Researcher: The target is an ABM domain-containing protein from Gordonia amarae: MSPDLAVSAVQELAQLTIVPGSAGEFEAAFGKVLPALRSASGCLGAELLRSVDVPDTYVLRVDWARLEDHTEHFPASEAGQQVFEVLKSYCAGPPHVIHVATAGVNG

The starting antibody Fv, numbered sequentially along each chain, is: VH: EVQLVESGGGLVQPGGSLRLSCATSGYDFRLHGIHWMRQAPGKGLEWVAGIGARSEKTSHNQRFMDRFTISVDKSTSTAYMQMNSLRAEDTAVYYCARGSKFFDFSLGSGDQVWGQGTLVTVSS VL: DIQMTQSPSSLSASVGDRVTITCRASQDVSFMLNWYQQKPGKAPKLLIYYADWLESGVPSRFSGSGSGTDYTLTISSLQPEDFATYYCQQGKKVPLTFGQGTKVEIK

In silico complex, binder last:
Amino acid sequence: MSPDLAVSAVQELAQLTIVPGSAGEFEAAFGKVLPALRSASGCLGAELLRSVDVPDTYVLRVDWARLEDHTEHFPASEAGQQVFEVLKSYCAGPPHVIHVATAGVNG
Amino acid sequence: EVQLVESGGGLVQPGGSLRLSCATSGYDFRLHGIHWMRQAPGKGLEWVAGIGARSEKTSHNQRFMDRFTISVDKSTSTAYMQMNSLRAEDTAVYYCARGSKFFDFSLGSGDQVWGQGTLVTVSS
Amino acid sequence: DIQMTQSPSSLSASVGDRVTITCRASQDVSFMLNWYQQKPGKAPKLLIYYADWLESGVPSRFSGSGSGTDYTLTISSLQPEDFATYYCQQGKKVPLTFGQGTKVEIK
């Protein structure tokens, strides 16, 4: 692990509820934009997680170098627009998003 | 509760200056952009400018760029608009609004909160 | 600049009526289209964002639809508190722009 563990990288956790019956189409569409997301400025990694116990529910997990890489720069970028188009097409309502960092308790 | 409160409006002569303030509370100021809109009496809404509170990057309606500037003070969670060289046509209610936490240039999110507005009257 | 044209500019309606307001953008706004309600002396209130997502606390008689350049706000059964001016607003390109407004008046 890098000595930059003190860097204030954040993890986006976006809970996505998709239109029922759209899971296969959603995963295919998201897979097409995932490389653009992973190449976005400040993105350190991205993964789409499928809920195993809540139907039609996913968590998009993205590691960002800084909070504003996600909240200010990404939405204005081409990659951000591509991801937004997929989410708007398949989400039944707005994503629920939080940003987290490692709590000190994990120490 | 999220609140935005504009202040600094009032009567000013043509050619004068005013600084409007937008005091925010009830949320982390750094997570959202701030936008300024105006509405002349009996008229529609016009977007003036927006600013990312963390990055401090600005977007301006080019109509106002030479006379109006916006800024933030992160330590007081306050946004400002400096208006210079005011004209009678600048008479309006000025609103600030919290923008989208995911779209620096967009108001298109369910996170919007508007202030009550502050009246600027530019008159001899 | 993206010009936003609302139709009609005003309308008269009775309580219980279905009201439809349209908004046309001069170019594609890709669902980045909001609807606001404004009552005299008050700040605008967001009703609908991203074309068809209802803001929290807004009654379900309000709905949005459309894509591309053509968007619609519908009030399924007009209530006394719905007499107001309504604005659309695009968020696709700077400068952000509003329609000229539609005044909904009591018949």
């Amino acid at each position: 692990m890098s000595p930059d563990l003190a860097v204030s990288a954040v993890q986006e956790l976006a809970q996505l509820t998709i239109v029922p019956g759209s899971a296969g189409e959603f995963e295919a569409a998201f897979g097409k934009v995932l490389p653009a997301l992973r190449s976005a400025s400040g993105c350190l990694g991205a993964e789409l997680l499928r809920s195993v116990d809540v139907p039609d529910t996913y968590v998009l997990r993205v590691d960002w170098a800084r909070l504003e890489d996600h909240t200010e720069h990404f939405p204005a970028s081409e990659a951000g627009q591509q991801v937004f188009e997929v989410l708007k097409s398949y989400c039944a309502g707005p994503p629920h998003v939080i940003h987290v960092a490692t709590a000190g308790v994990n120490g | 509760e999220v609140q935005l409160v504009e202040s600094g409006g009032g009567l000013v002569q043509p050619g004068g200056s005013l600084r409007l303030s937008c005091a925010t509370s009830g949320y982390d100021f750094r997570l959202h952009g701030i936008h300024w809109m105006r509405q002349a009496p009996g008229k529609g809404l016009e977007w003036v400018a927006g600013i990312g509170a963390r990055s401090e990057k600005t977007s301006h309606n080019q109509r106002f760029m030479d006379r109006f500037t916006i800024s933030v003070d992160k330590s007081t969670s306050t946004a400002y608009m400096q208006m210079n060289s005011l004209r009678a046509e600048d008479t309006a209610v000025y609103y600030c609004a919290r923008g989208s936490k995911f779209f620096d240039f967009s108001l298109g999110s369910g996170d919007q909160v508007w202030g009550q507005g502050t009246l600027v009257t530019v008159s001899s | 600049d993206i010009q936003m044209t609302q139709s009609p500019s005003s309308l008269s309606a009775s309580v219980g009526d279905r009201v439809t307001i349209t908004c046309r953008a001069s170019q594609d706004v890709s669902f980045m289209l909001n609807w606001y309600q404004q009552k005299p002396g008050k700040a605008p209130k967001l009703l609908i964002y991203y074309a068809d997502w209802l803001e929290s606390g807004v009654p379900s008689r309000f709905s949005g639809s459309g894509s591309g350049t053509d968007y619609t706000l519908t009030i399924s059964s007009l209530q006394p508190e719905d007499f107001a001016t309504y604005y659309c607003q695009q968020g696709k390109k700077v400068p952000l722009t509003f329609g000229q407004g539609t005044k909904v008046e009591i018949k």

Modeller: All structures and binding outcomes here are computed predictions, with no laboratory measurement behind them.

Researcher: The first candidate combines heavy-chain F102V and F103L, in CDR-H3, with light-chain framework Y49H. What do those residues touch?

Modeller: Phe102 rests against the target's His70 and Val97, Phe103 against its Pro75 and Phe84, and Tyr49 against its Pro94. The candidate ranks worse and has no reliable placement. Shrinking two rings and making another more polar may cost too much hydrophobic contact.

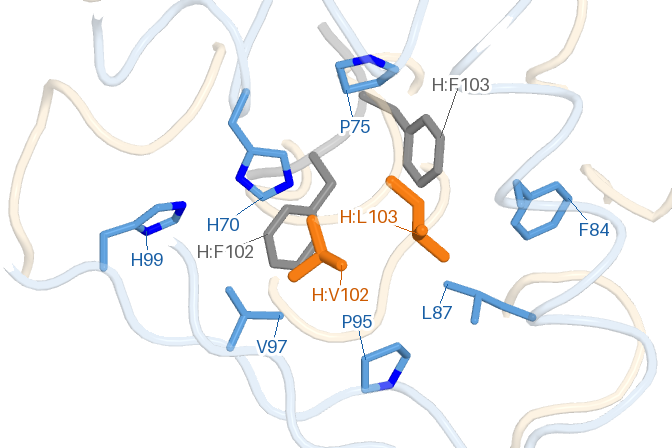
Heavy-chain F102V and F103L near target His70, Pro75, Phe84 and Val97, with old side chains gray, new ones orange and target residues blue. Throughout, dashed lines are the polar contacts of just the one model drawn; a bond that most other predictions lack is treated as absent in the text.

Researcher: What about heavy-chain F102L with light-chain Y50M and W53A?

Modeller: In CDR-L2, Tyr50 contacts target Phe84 and Lys88, hydrogen-bonding to the latter through backbone, while Trp53 covers target Lys88, Gly93, Pro94 and Pro95. This is a far poorer predicted binder, with an uncertain pose. Losing tryptophan's broad face is a plausible cause, though the changes aren't separated.

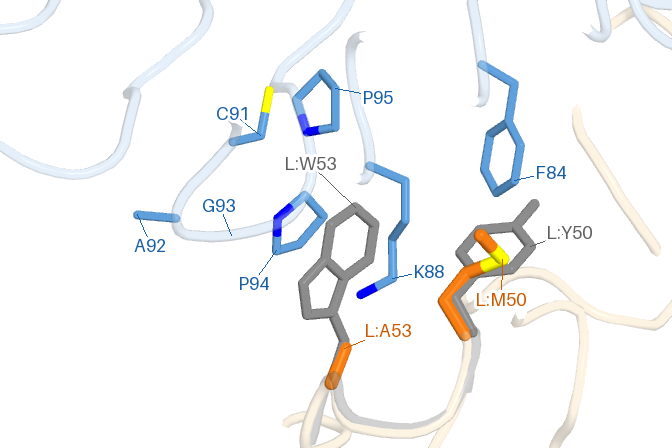
Light-chain W53A and Y50M, overlaid on the earlier pose, near target Phe84, Lys88 and Pro94.

Researcher: And heavy-chain D104A with light-chain S30P?

Modeller: Asp104 presses against the target's Glu72, like charge against like, and Ser30 in CDR-L1 only grazes its Phe84 and Glu85. The modelled interaction gets stronger, making this the best design so far. Ala104 meets target Pro75 and Ala76, and Pro30 meets Glu85. Light-chain Lys92 gains a hydrogen bond to target Gln81, while heavy-chain Lys57 leaves target His73. Relieving charge repulsion probably helps, though proline may contribute.

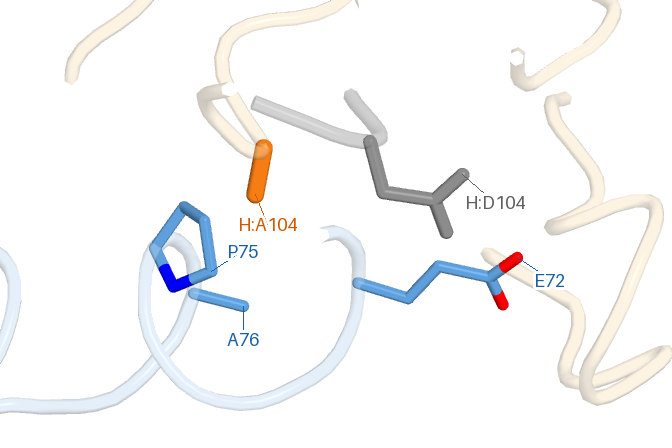
Heavy-chain D104A beside target Glu72, Pro75 and Ala76.

Researcher: Building on that, what do heavy-chain A104L and F105P do?

Modeller: Ala104 has those two contacts, while Phe105 has no consistent partner. The pair is predicted to be tolerated, without displacing the best design so far. Leu104 keeps target Pro75, and Pro105 reaches target Thr71, Glu72 and Pro75. Packing also grows elsewhere, but light-chain Lys92 loses its hydrogen bond, so gains and losses may cancel.

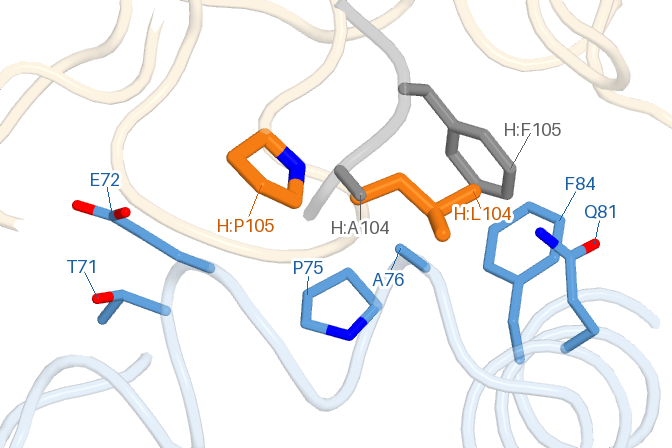
Heavy-chain A104L and F105P near target Thr71, Glu72 and Pro75.

Researcher: Suppose heavy-chain F105I comes with light-chain Y50R?

Modeller: Phe105 makes no lasting contact, and Tyr50 lies against target Phe84 and Lys88. The candidate ranks far worse, without a dependable pose. Arginine would put positive charge beside that lysine, which may be the trouble.

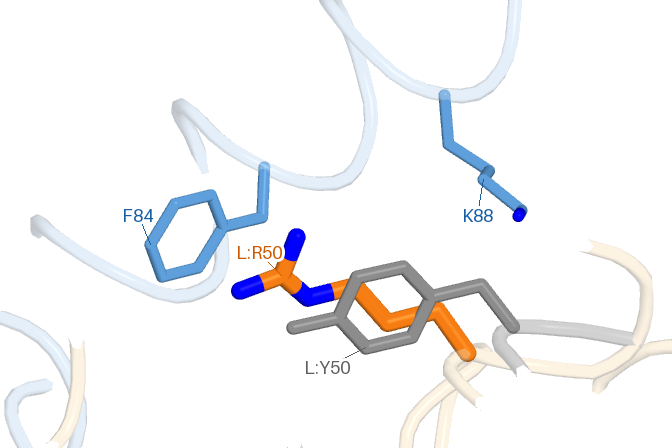
Light-chain Y50R beside target Phe84 and Lys88.

Researcher: How do heavy-chain S55D and F102Y fare?

Modeller: Ser55, in CDR-H2, hydrogen-bonds to target Glu72, including through backbone, and Phe102 now touches target Val97 and His99. The changes are predicted to be very damaging, and the placement becomes uncertain. Aspartate likely repels the glutamate that serine bonds with; the tyrosine's share is unknown.

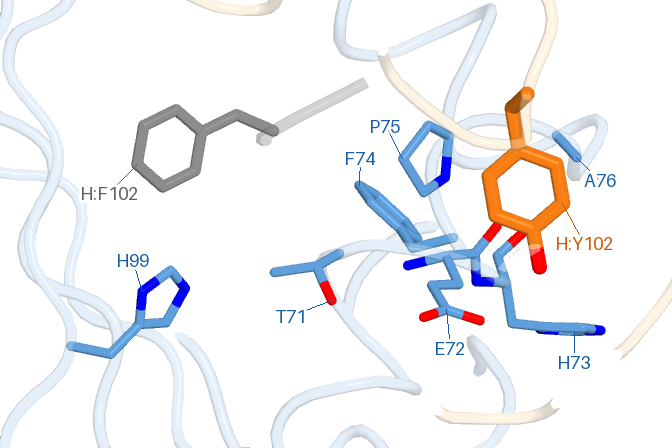
Heavy-chain F102Y, overlaid on the earlier pose, near target Glu72, His73 and His99.

Researcher: Take heavy-chain L31Y with light-chain W53T and K92R.

Modeller: Leu31 in CDR-H1 just brushes target Leu67, Trp53 spans the target's Lys88 and Gly93 to Pro95, and Lys92 in CDR-L3 bonds to its Gln81. The modelled interaction gets much weaker, and no pose is trustworthy. Suspicion again falls on the tryptophan, since threonine cannot cover that much surface.

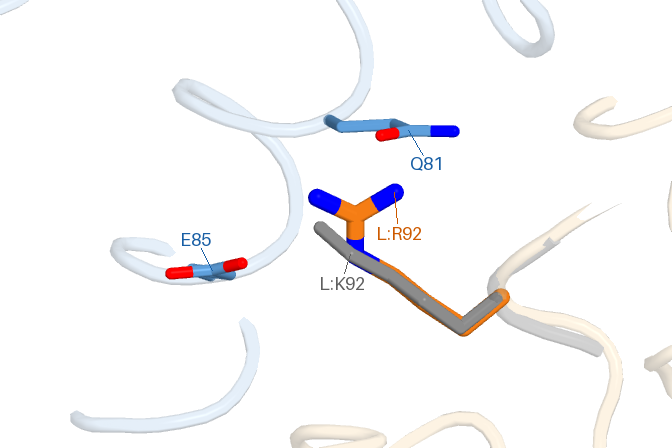
Light-chain K92R, overlaid on the earlier pose, near target Gln81 and Glu85.

Researcher: What if heavy-chain S55D is paired with light-chain Y50F?

Modeller: Ser55 holds target Glu72, and Tyr50 leans on target Phe84 and Lys88. This ranks far worse, with no clear binding arrangement. Phenylalanine removes only a hydroxyl, so the acid facing Glu72 looks the likelier cause.

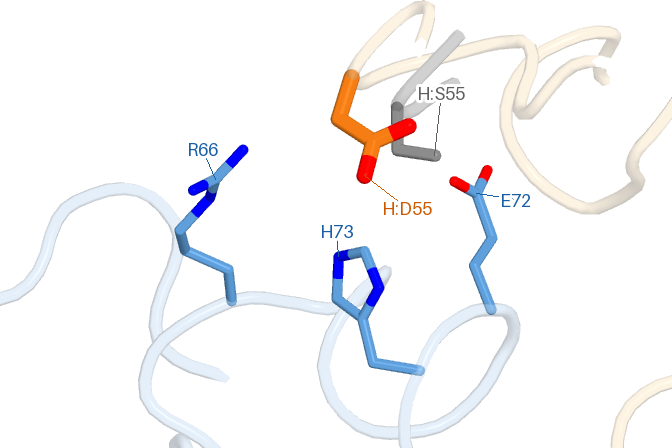
Heavy-chain S55D near target Arg66, Glu72 and His73.

Researcher: And heavy-chain S55Y with A104F?

Modeller: Both original residues are small, Ser55 bonding to target Glu72 and Ala104 sitting against target Pro75 and Ala76. The result is a much poorer predicted binder whose position is unresolved. The rings may crowd this region, and tyrosine probably cannot reproduce serine's short-reach bonding.

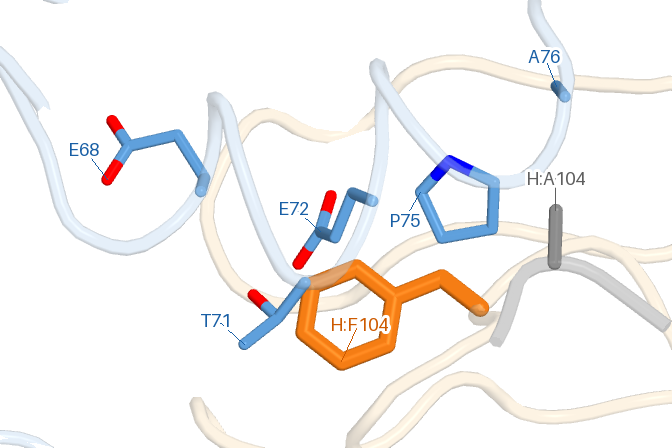
Heavy-chain A104F, overlaid on the earlier pose, near target Glu72, Pro75 and Ala76.

Researcher: What happens with heavy-chain G52E and A104S plus light-chain Y50P?

Modeller: Gly52 in CDR-H2 skims target Glu72, Ala104 touches target Pro75 and Ala76, and Tyr50 touches target Phe84 and Lys88. Together the changes are predicted to be severely damaging, leaving no convincing pose. Another acid near Glu72 could be responsible, as could proline distorting CDR-L2.

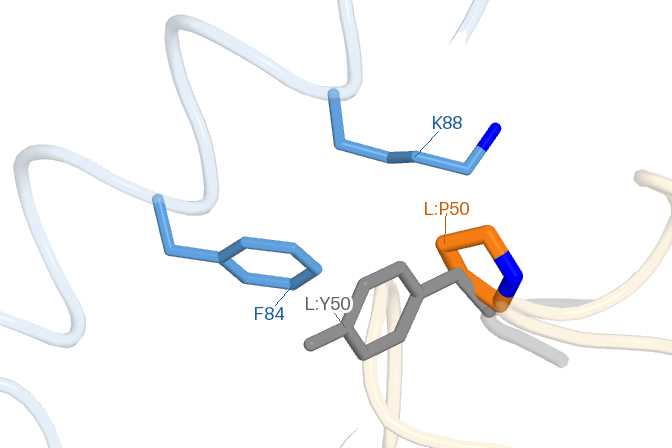
Light-chain Y50P, overlaid on the earlier pose, beside target Phe84 and Lys88.

Researcher: How about heavy-chain F102L with light-chain M32L?

Modeller: Phe102 contacts target Val97 and His99, and Met32 in CDR-L1 contacts target Gln81 and Phe84. It ranks about the same and isn't carried forward. Leu102 shifts to target His70, Leu32 keeps only Phe84, and light-chain Lys92 loses its bond to Gln81. Leucine apparently supplies enough hydrophobic bulk at both positions.

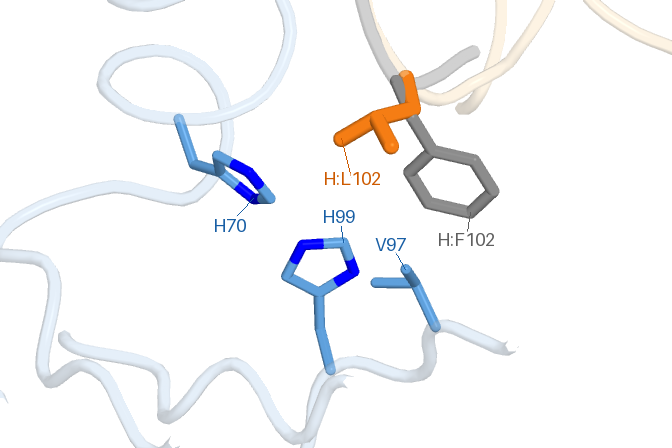
Heavy-chain F102L near target His70, Val97 and His99.

Researcher: And heavy-chain F102L with F105Y?

Modeller: Phe102 starts on target Val97 and His99, and Phe105 without a regular partner. The modelled interaction is essentially unchanged, so the best design so far stays. Leu102 retains Val97 and Tyr105 reaches target Glu72, but light-chain Lys92 again loses its bond. A ring seems unnecessary at heavy-chain position 102.

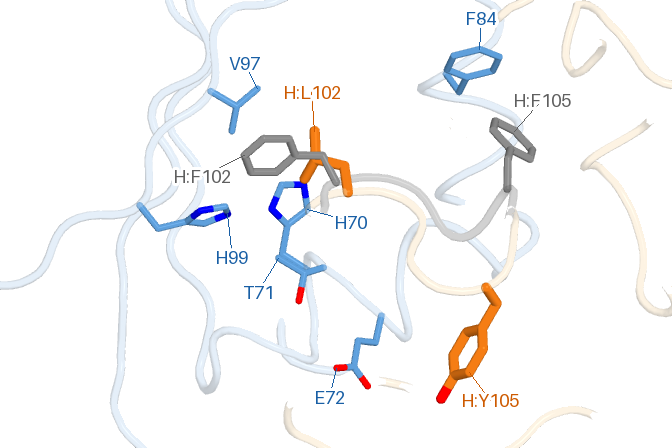
Heavy-chain F102L and F105Y near target Glu72, Val97 and His99.

Researcher: What of heavy-chain F102L and S106G with light-chain K92R?

Modeller: Phe102 has the same two partners, Ser106 has no stable contact, and Lys92 bonds to target Gln81. This is a better predicted binder and becomes the best design so far. Leu102 stays on target Val97, and Gly106 still has no steady partner. Arg92 lies along Gln81 and hydrogen-bonds to it, including through backbone. Arginine's extra hydrogen-bond donors could explain the gain, although glycine might help the loop settle.

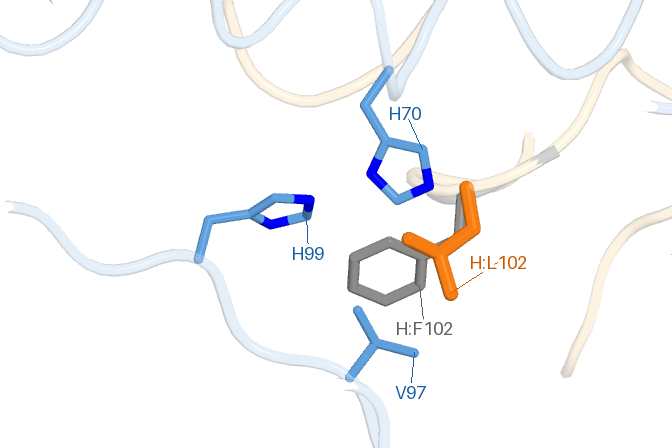
Heavy-chain F102L beside target His70, Val97 and His99.

Researcher: From there, what do heavy-chain G52T and light-chain R92L do?

Modeller: Gly52 hardly reaches target Glu72, whereas Arg92 grips target Gln81. The candidate ranks worse. Thr52 touches and hydrogen-bonds to Glu72, but heavy-chain Arg54 loses its backbone bond there. Leu92 scarcely meets Gln81, and light-chain Met32 loses that contact too. Leucine's side chain cannot hydrogen-bond, and the new threonine bond seemingly doesn't repay these losses.

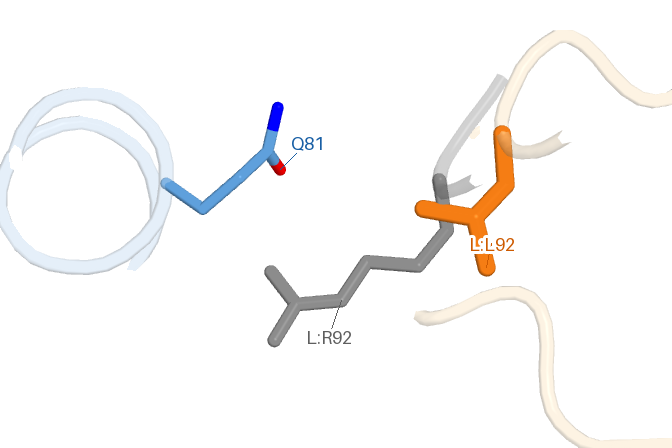
Light-chain R92L beside target Gln81.

Researcher: Consider heavy-chain R30T with F105P.

Modeller: Arg30 in CDR-H1 only brushes target Glu72, and Phe105 lacks a steady partner. The pair is predicted to be advantageous, giving a new best design so far. Neither position gains a firm contact, although light-chain Phe31 now meets target Phe84. The contacts don't really explain the gain; proline may stiffen CDR-H3 in a useful shape.

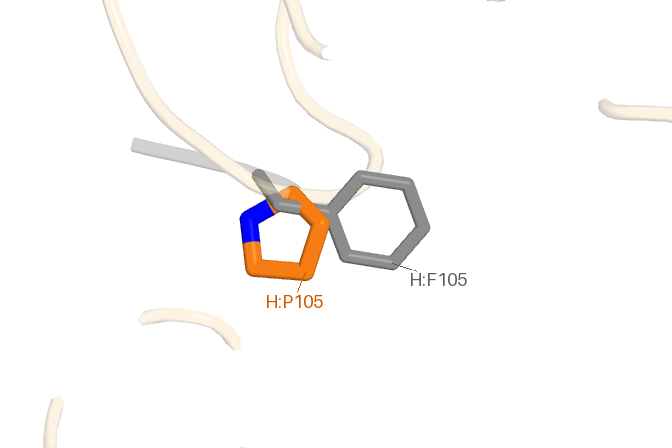
Heavy-chain F105P, with no target residue close enough to draw.

Researcher: And light-chain P30R with Y50A?

Modeller: Pro30 rests on target Glu85, and Tyr50 on target Phe84 and Lys88. The modelled interaction gets stronger, and both changes are kept. Arg30 forms salt bridges with target Glu78 and Glu85 and a hydrogen bond to Gln81, while Ala50 keeps both of tyrosine's partners. Light-chain Phe31 moves from Phe84 to Glu85, Arg92 loses its packing on Gln81, and Asp28 ends up near the like-charged Glu85. Matching the acidic patch probably drives the gain, though alanine's part isn't isolated.

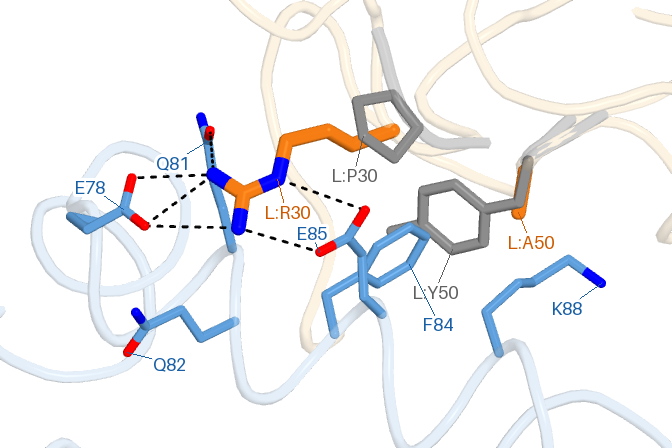
Light-chain P30R and Y50A near target Glu78, Gln81, Phe84, Glu85 and Lys88.

Researcher: Which design is best overall?

Modeller: That one, which ranks far better than the start and has a confidently predicted interface. It carries heavy-chain R30T, F102L, D104A, F105P and S106G, and light-chain S30R, Y50A and K92R: VH: EVQLVESGGGLVQPGGSLRLSCATSGYDFTLHGIHWMRQAPGKGLEWVAGIGARSEKTSHNQRFMDRFTISVDKSTSTAYMQMNSLRAEDTAVYYCARGSKLFAPGLGSGDQVWGQGTLVTVSS VL: DIQMTQSPSSLSASVGDRVTITCRASQDVRFMLNWYQQKPGKAPKLLIYAADWLESGVPSRFSGSGSGTDYTLTISSLQPEDFATYYCQQGRKVPLTFGQGTKVEIK

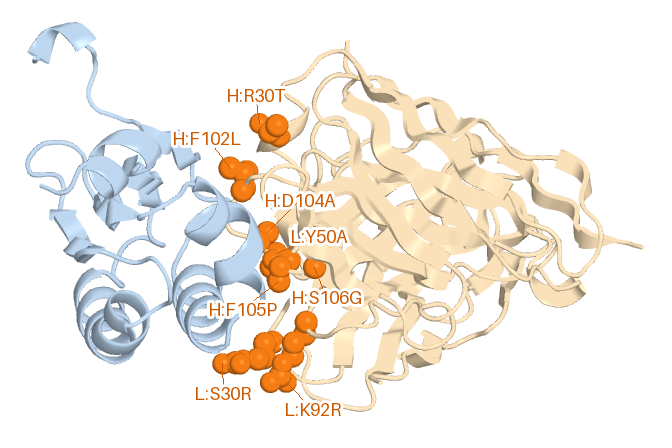
The final complex, with the target pale blue, the binder pale orange and side chains that differ from the start as orange spheres.

Researcher: So what does this target want from a binder?

Modeller: The predictions favor positive, hydrogen-bonding side chains facing its acidic and polar helical surfaces. Light-chain Arg30 and Arg92 serve target Glu78, Gln81 and Glu85, while heavy-chain Arg54 pairs with target Glu68 and joins the small Ser55 in bonding to Glu72. Target Lys88 takes the opposite charge, from light-chain Asp52.

They also favor hydrophobic cover: light-chain Trp53 over target Gly93 to Pro95, heavy-chain Phe103 and light-chain Met32 on target Phe84, heavy-chain Leu102 on target Val97, and heavy-chain Pro105, which in the final model meets target Pro75. Alanine suffices at heavy-chain 104 and light-chain 50.

They argue against acids near target Glu72, replacing heavy-chain Ser55, shrinking light-chain Trp53, and losing the hydrogen bonds of light-chain Arg92. Because every candidate combines changes, these preferences remain inferences.